Researcher: The target is the ribonuclease VapC from Actinomycetota: MIVVDASAIANMLVYADGRGRKARAIMGRDTEWAAPEHWKAEVFSVLRGLVLGGKLTHDHGAGALSRIPRLGVDHVSLDPLLPRMWQLRSAVSGYHAAYVALAEARDLTLVTADARLARAAARYCRIELAS

The starting nanobody, numbered sequentially along its chain, is: QGQLVESGGGLVQPGGSLRLSCADAGDIFSSSIMAWYRQAPGKERELVARIGIKGRTLYADFVKGRFTISRDNAKSTLYLQMNSLKPEDTAMYYCARIDLNSYGQIYWGQGTRVTVSA

The predicted pose of the binder on its target:
Amino acid sequence: MIVVDASAIANMLVYADGRGRKARAIMGRDTEWAAPEHWKAEVFSVLRGLVLGGKLTHDHGAGALSRIPRLGVDHVSLDPLLPRMWQLRSAVSGYHAAYVALAEARDLTLVTADARLARAAARYCRIELAS
Amino acid sequence: QGQLVESGGGLVQPGGSLRLSCADAGDIFSSSIMAWYRQAPGKERELVARIGIKGRTLYADFVKGRFTISRDNAKSTLYLQMNSLKPEDTAMYYCARIDLNSYGQIYWGQGTRVTVSA
């Protein structure tokens, strides 16, 4: 099982280039995925930004969005994570802290395409950079 | 592209059991995520159970404890053992193959009908 963040999931869903190929390769090696319960809203936000920024067509964005509910990511309530997220508040941003706390609590590798998260989280959990 | 063919549906009384099978004629079964979905009339298709390549399972909350998903990679066959069936389990049941190399695209079978009635 691996923890997958929104950047890795979005890259898997939308990119044909090395960003997407790497995300798919890493997620394909271990297809048992976990994420904090807000992960769908974060992936939605990434897709929205790409469409409004002209990086995806509206149809491509809608297609990727339609696949999100069916990926079968094991979502985890924030409630048990909040105490650790608070302890991490000065090292990792709020939404990212949930992914780090989950990976740490379950002794899982965190997969991310976000190099800033990868650097910030490296002292707390195992990281695999999918970029 | 293999076809996915479901079987084992039928009419059963409440509290009864059924075993669904899904044969995959393709060659990527053992490297694919497999799932069962269901769709009742007038409702959206919903996840029932999912099994990864290493055999770890995820169940929808409504079926936990009553259903067991399994796979036989040697036979390229996916199974769903359904016990303690309830009238609300009445639906068309679909086998699904989730292909990451196709950007998470889902390939669907034709479905097998399950009817639970007194």

Modeller: All structures and binding effects here are computed, and would take experiments to confirm.

Researcher: Were the binder to carry Ile98Leu in CDR3, how would it fare against the starting design, our first reference?

Modeller: Likely better. The binder's isoleucine only grazes target Arg70, whereas leucine settles against target Leu71. Both side chains are hydrophobic and similar in size, so moving the branch further from the backbone probably improves the fit. This mutant becomes the reference.

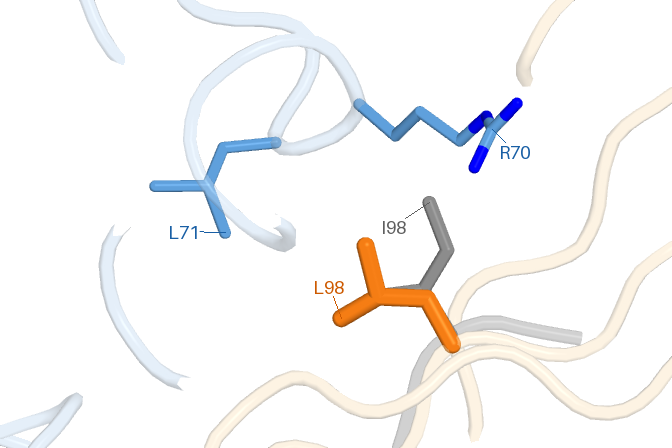
Binder swap Ile98Leu beside target Arg70 and Leu71, with the old side chain gray, the new one orange and target residues blue. Dashes in these pictures mark polar contacts in a single prediction; the text counts only contacts that most of the models share.

Researcher: Could Leu98Arg with Tyr103Gly, both in CDR3, cost the binder some of its grip?

Modeller: Yes, the predicted grip loosens drastically. In the reference, binder Leu98 meets target Leu71, while binder Tyr103 lies against target Leu13, Ala16 and Arg24 and hydrogen-bonds through its backbone to target Arg67. The mutant cannot be placed reliably on the target. Adding charge at a hydrophobic contact and removing an aromatic ring could each hurt, and neither swap is kept.

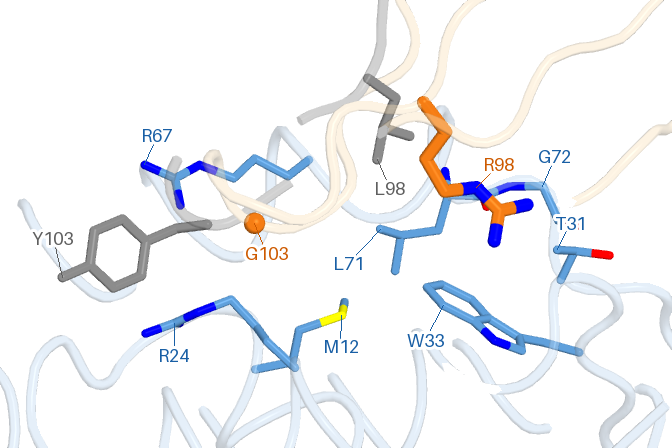
Binder swaps Leu98Arg and Tyr103Gly, with target residues including Met12, Arg24, Arg67 and Leu71.

Researcher: What is your verdict on Gly52Arg in CDR2: a help, a hindrance, or neither?

Modeller: Neither, really, by the prediction. The glycine hardly reaches target Thr31. Arginine hydrogen-bonds to the backbone of target Thr31 and Gly72 and forms salt bridges with target Glu32 and Asp74, and binder Arg56 also pairs with that aspartate. However, binder Arg50 loses its bond to the backbone of target Leu71. That loss, plus the cost of ordering a long side chain, may cancel the gains. The binder keeps Gly52.

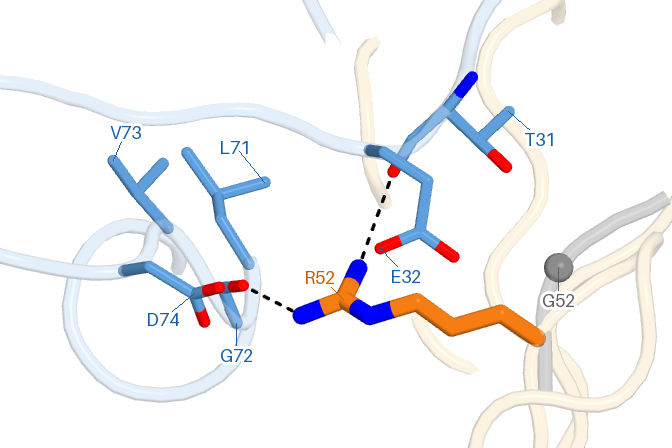
Binder swap Gly52Arg, with target Thr31, Glu32 and the stretch from Leu71 to Asp74.

Researcher: How would a binder carrying Leu98Asp compare with the reference?

Modeller: Likely far worse. No dependable bound arrangement emerges, so the reason is an inference from the old contact. Leucine offers target Leu71 a hydrophobic partner, while aspartate would have to shed water from its charged group to sit there. The binder retains Leu98.

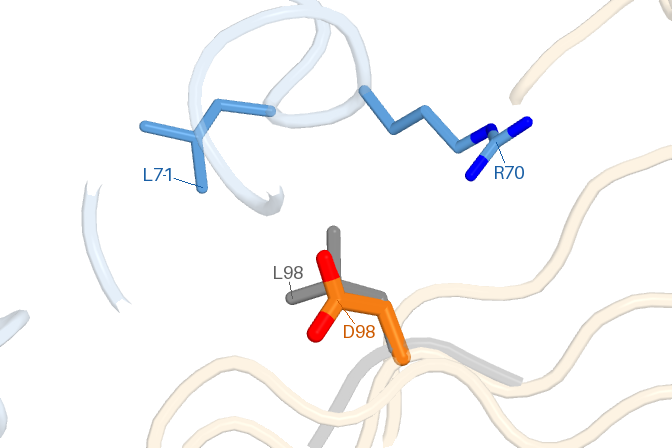
Binder swap Leu98Asp laid onto the reference's pose, beside target Arg70 and Leu71.

Researcher: Could Thr57Lys in CDR2 with Ile106Glu in CDR3 weaken the hold?

Modeller: Yes, the hold is expected to weaken. Binder Thr57 only brushes target Glu32, and binder Ile106 rests against target Arg70. Each swap offers an opposite charge to its neighbour, yet the mutant's placement is uncertain. Perhaps the isoleucine's packing is worth more than a possible salt bridge, but the two effects cannot be separated. The reference stands.

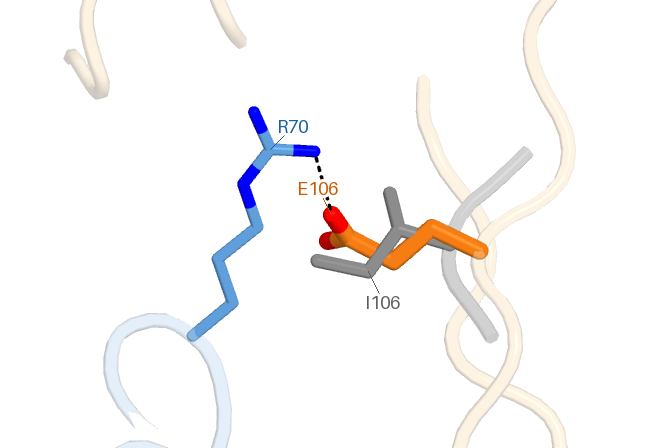
Binder swap Ile106Glu beside target Arg70.

Researcher: Is Leu58Lys in CDR2 a help, a hindrance, or neither?

Modeller: A predicted help. In the reference, the leucine makes only glancing contact with target Gly72. Lysine forms a salt bridge with Asp74 on a target strand, so its long, positive side chain appears to suit this acidic spot. Leu58Lys joins Ile98Leu in the reference.

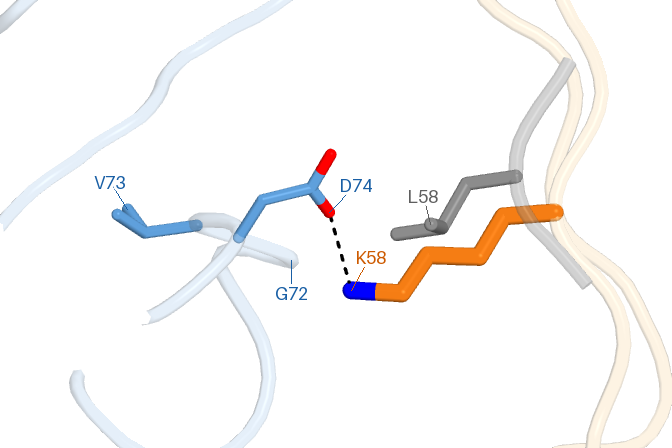
Binder swap Leu58Lys near target Gly72, Val73 and Asp74.

Researcher: Were the binder to carry Gln105Glu in CDR3, how would it fare?

Modeller: Likely on par with the reference. Glutamine leans on Arg67 in a target helix, and glutamate does the same without forming the salt bridge its charge might suggest. Binder Leu100 picks up contact with target Arg24, to no evident benefit. The swap is left out.

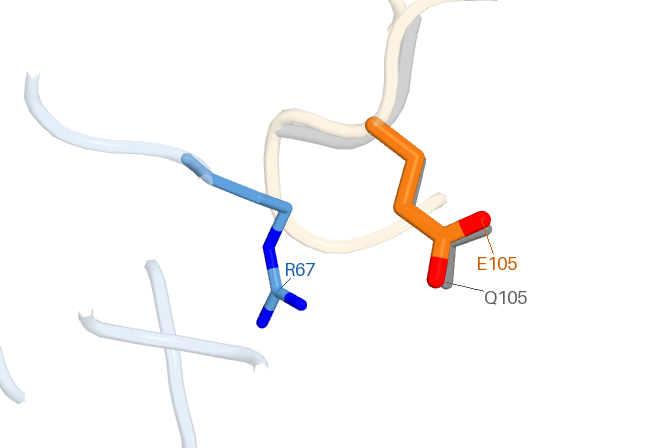
Binder swap Gln105Glu beside target Arg67.

Researcher: Could Gln105Arg cost the binder some grip?

Modeller: No, the computed grip tightens. Like the glutamine, the new arginine lies against target Arg67, now bringing positive charges close together. Arginines can stack their flat ends despite the repulsion, but these contacts do not really explain the gain. This mutant is the new reference.

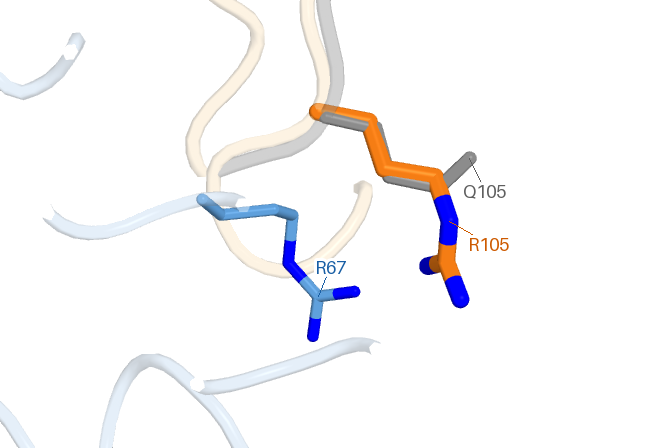
Binder swap Gln105Arg beside target Arg67.

Researcher: What is your verdict on Tyr103Glu together with Gly104Phe in CDR3?

Modeller: A major hindrance, as modelled. Glutamate keeps the contact with target Ala16 and the backbone bond to target Arg67, but trades target Leu13 and Arg24 for Val14 and a hydrogen bond to His60. Where the glycine skimmed target Met12, Arg67 and Leu71, phenylalanine presses against target Met12, Arg24, Trp33 and Leu71.

Contacts shift elsewhere too. Some are gained, but binder Ile33 leaves target Trp33, binder Arg50 loses a salt bridge with target Glu32, and binder Ile53 loses its backbone bond to target Thr31. The pair may push the binder into a poorer fit, and both swaps are dropped.

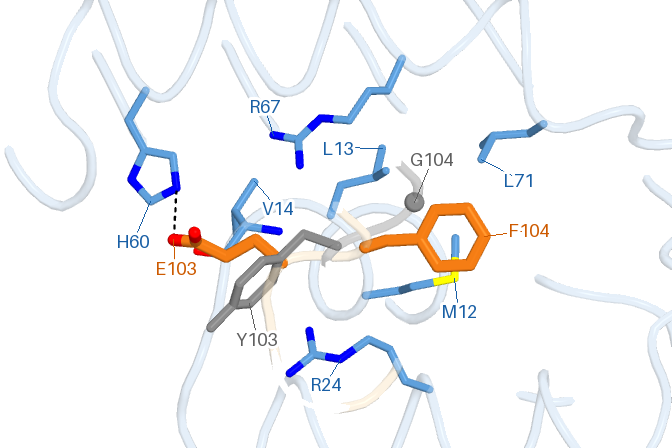
Binder swaps Tyr103Glu and Gly104Phe, with target residues including Met12, Val14, Arg24, His60 and Leu71.

Researcher: How would the binder fare with Tyr103Pro alone?

Modeller: Likely far worse than the reference, with no trustworthy bound structure. Proline cannot reproduce the tyrosine's broad contact with target Leu13, Ala16 and Arg24. It also restricts the loop and lacks an amide hydrogen, which could disturb the backbone bond to target Arg67. The binder keeps Tyr103.

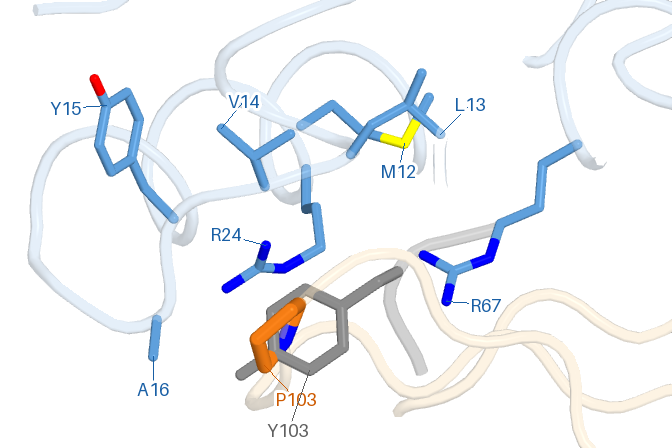
Binder swap Tyr103Pro, with target Met12 through Ala16, Arg24 and Arg67.

Researcher: Could Lys54Pro with Arg56Ala, both in CDR2, loosen the binder's hold?

Modeller: No, the hold is predicted to strengthen. The lysine's salt bridge with target Asp30 goes, and proline just grazes target Arg29. Alanine still sits against target Glu32, as the arginine did, though binder Arg50 loses its salt bridge to that residue. Meanwhile, binder Ile53 gains a hydrogen bond joining its backbone to that of target Thr31. Proline might steady the loop in a shape suited to this pairing, but neither swap can be credited alone. Both enter the reference.

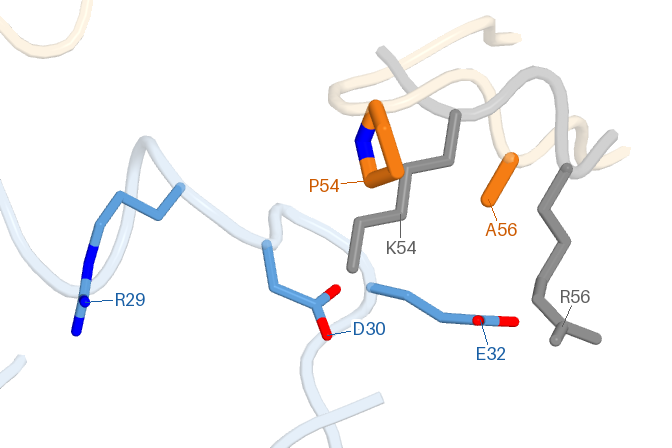
Binder swaps Lys54Pro and Arg56Ala near target Arg29, Asp30 and Glu32.

Researcher: Would you call Arg50Trp in CDR2 a help, a hindrance, or neither?

Modeller: A hindrance, according to the prediction. The arginine hydrogen-bonds to the backbone of target Thr31 and Leu71, linking separate target loops. Tryptophan merely rests on that threonine. Its rigid ring probably cannot replace arginine's reach and spread of hydrogen-bond donors, so binder Arg50 stays.

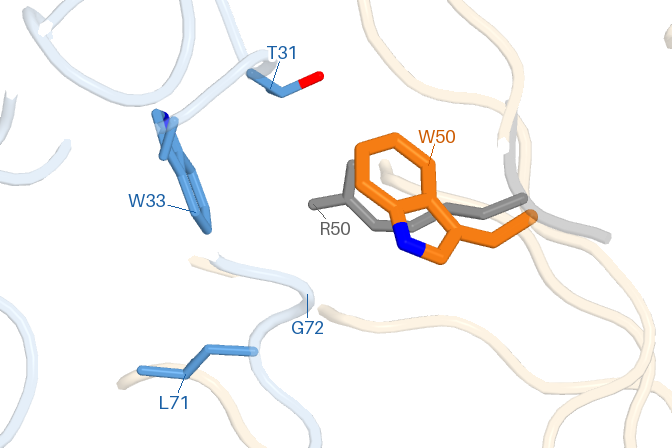
Binder swap Arg50Trp among target Thr31, Trp33, Leu71 and Gly72.

Researcher: If the binder carried Arg105Ser, how would it compare?

Modeller: Likely level with the reference. Serine gives up most of the contact with target Arg67 but also removes the closeness of like charges, and those effects may offset each other. Arginine's earlier edge over glutamine remains unexplained, and it seems dispensable in this background. With no clear gain from serine, the binder retains Arg105.

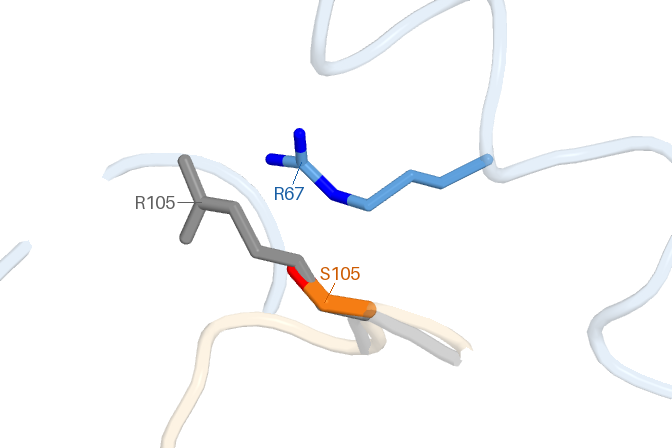
Binder swap Arg105Ser beside target Arg67.

Researcher: Could Arg50Leu with Ile53Thr in CDR2 cost some grip?

Modeller: Yes, the modelled grip loosens greatly. Leucine cannot make the arginine's hydrogen bonds to target Thr31 and Leu71, and finds no lasting contact. Threonine preserves the isoleucine's backbone bonds to target Thr31 and adds a bond to the backbone of target Gly28, but loses the packing against target Thr31. Given Arg50Trp, losing the arginine is a plausible contributor, though both swaps may matter. Neither is kept.

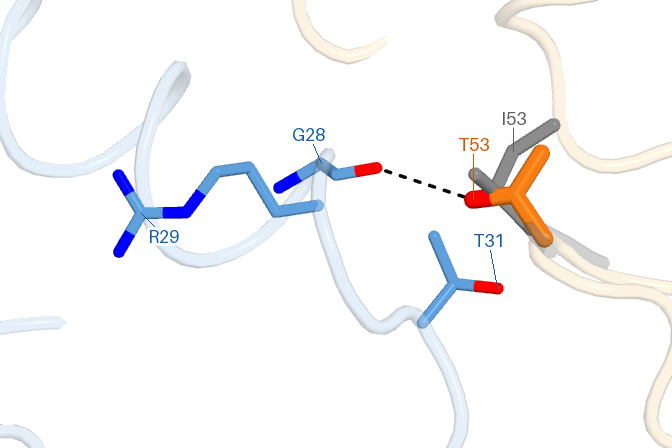
Binder swap Ile53Thr near target Gly28, Arg29 and Thr31.

Researcher: And your verdict on Gly104Val in CDR3?

Modeller: A severe hindrance is predicted. The glycine lightly touches target Met12, Arg67 and Leu71, and with valine the complex has no convincing arrangement. A branched side chain may crowd this spot, or the loop may need backbone angles that glycine adopts easily. Either would fit the earlier mutant containing Gly104Phe. The reference is unchanged.

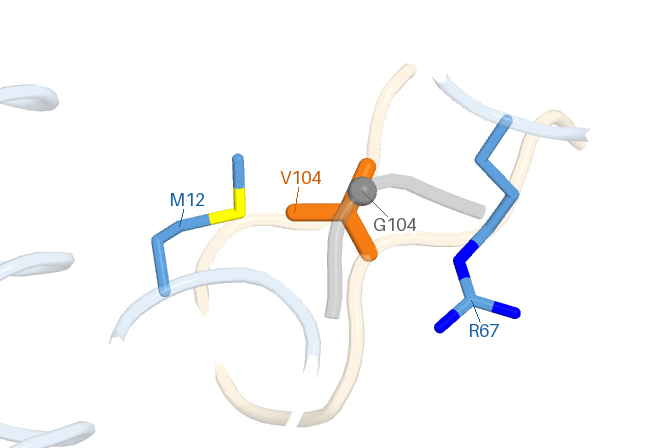
Binder swap Gly104Val laid onto the reference's pose, near target Met12 and Arg67.

Researcher: Were the binder to carry Ile33Arg in CDR1 and Ile53Trp in CDR2, how would it fare?

Modeller: Likely worse than the reference. Binder Ile33 nestles against target Thr31 and Trp33, whereas arginine hydrogen-bonds to the backbone of target Arg70, Leu71 and Gly72. The new tryptophan keeps the backbone bonds to target Thr31 and bonds to the backbone of target Arg29, but gives up the isoleucine's packing.

Binder Arg50 also switches from target Thr31 and Leu71 to Gly72 and Asp74, and binder Leu98 moves from target Leu71 to target Trp33. The new polar contacts apparently fail to repay what is displaced, so both swaps are set aside.

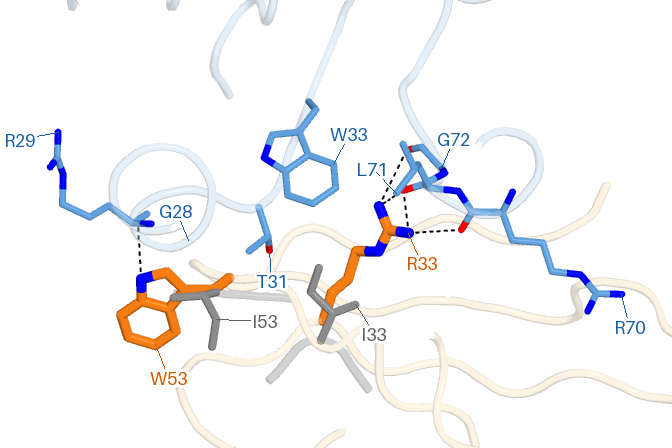
Binder swaps Ile33Arg and Ile53Trp, with target residues including Arg29, Thr31, Trp33 and Arg70 through Gly72.

Researcher: Which design ranks highest overall?

Modeller: The one carrying Lys54Pro, Arg56Ala, Leu58Lys, Ile98Leu and Gln105Arg. It is predicted to bind far better than the start, and its interface is modelled with confidence.

Its sequence is: QGQLVESGGGLVQPGGSLRLSCADAGDIFSSSIMAWYRQAPGKERELVARIGIPGATKYADFVKGRFTISRDNAKSTLYLQMNSLKPEDTAMYYCARLDLNSYGRIYWGQGTRVTVSA

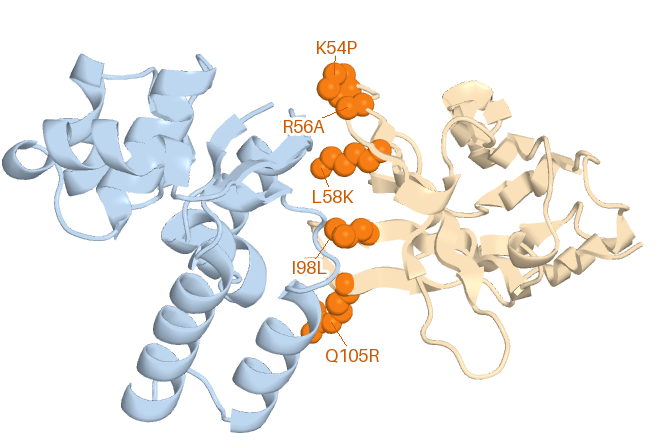
The whole final complex, with the target pale blue, the binder pale orange and side chains that differ from the start as orange spheres.

Researcher: What does this target want from a binder?

Modeller: The predictions favor hydrophobic and aromatic side chains in CDR3: binder Leu98 against target Leu71, and binder Tyr103 across target Leu13, Ala16 and Arg24, followed by glycine at 104. Binder Leu100 covers target Met12, Arg24, Met27 and Trp33, while binder Ile106 and framework residues Tyr37 and Trp108 meet target Arg70, although no mutant isolates their contributions.

In CDR2, they favor arginine at 50 to bond with the backbone of target Thr31 and Leu71, and lysine at 58 to pair with target Asp74. The binder's isoleucines at 33 and 53 lie against target Thr31, and proline at 54 with alanine at 56 accompanies added backbone pairing there. Binder position 105 is more tolerant, with arginine ahead of glutamine but matched by serine.

They disfavor charge at binder position 98, replacing the tyrosine at 103 or the arginine at 50, and bulk at 104. Extra hydrogen bonds and salt bridges bring no dependable predicted gain when they displace existing packing or backbone contacts.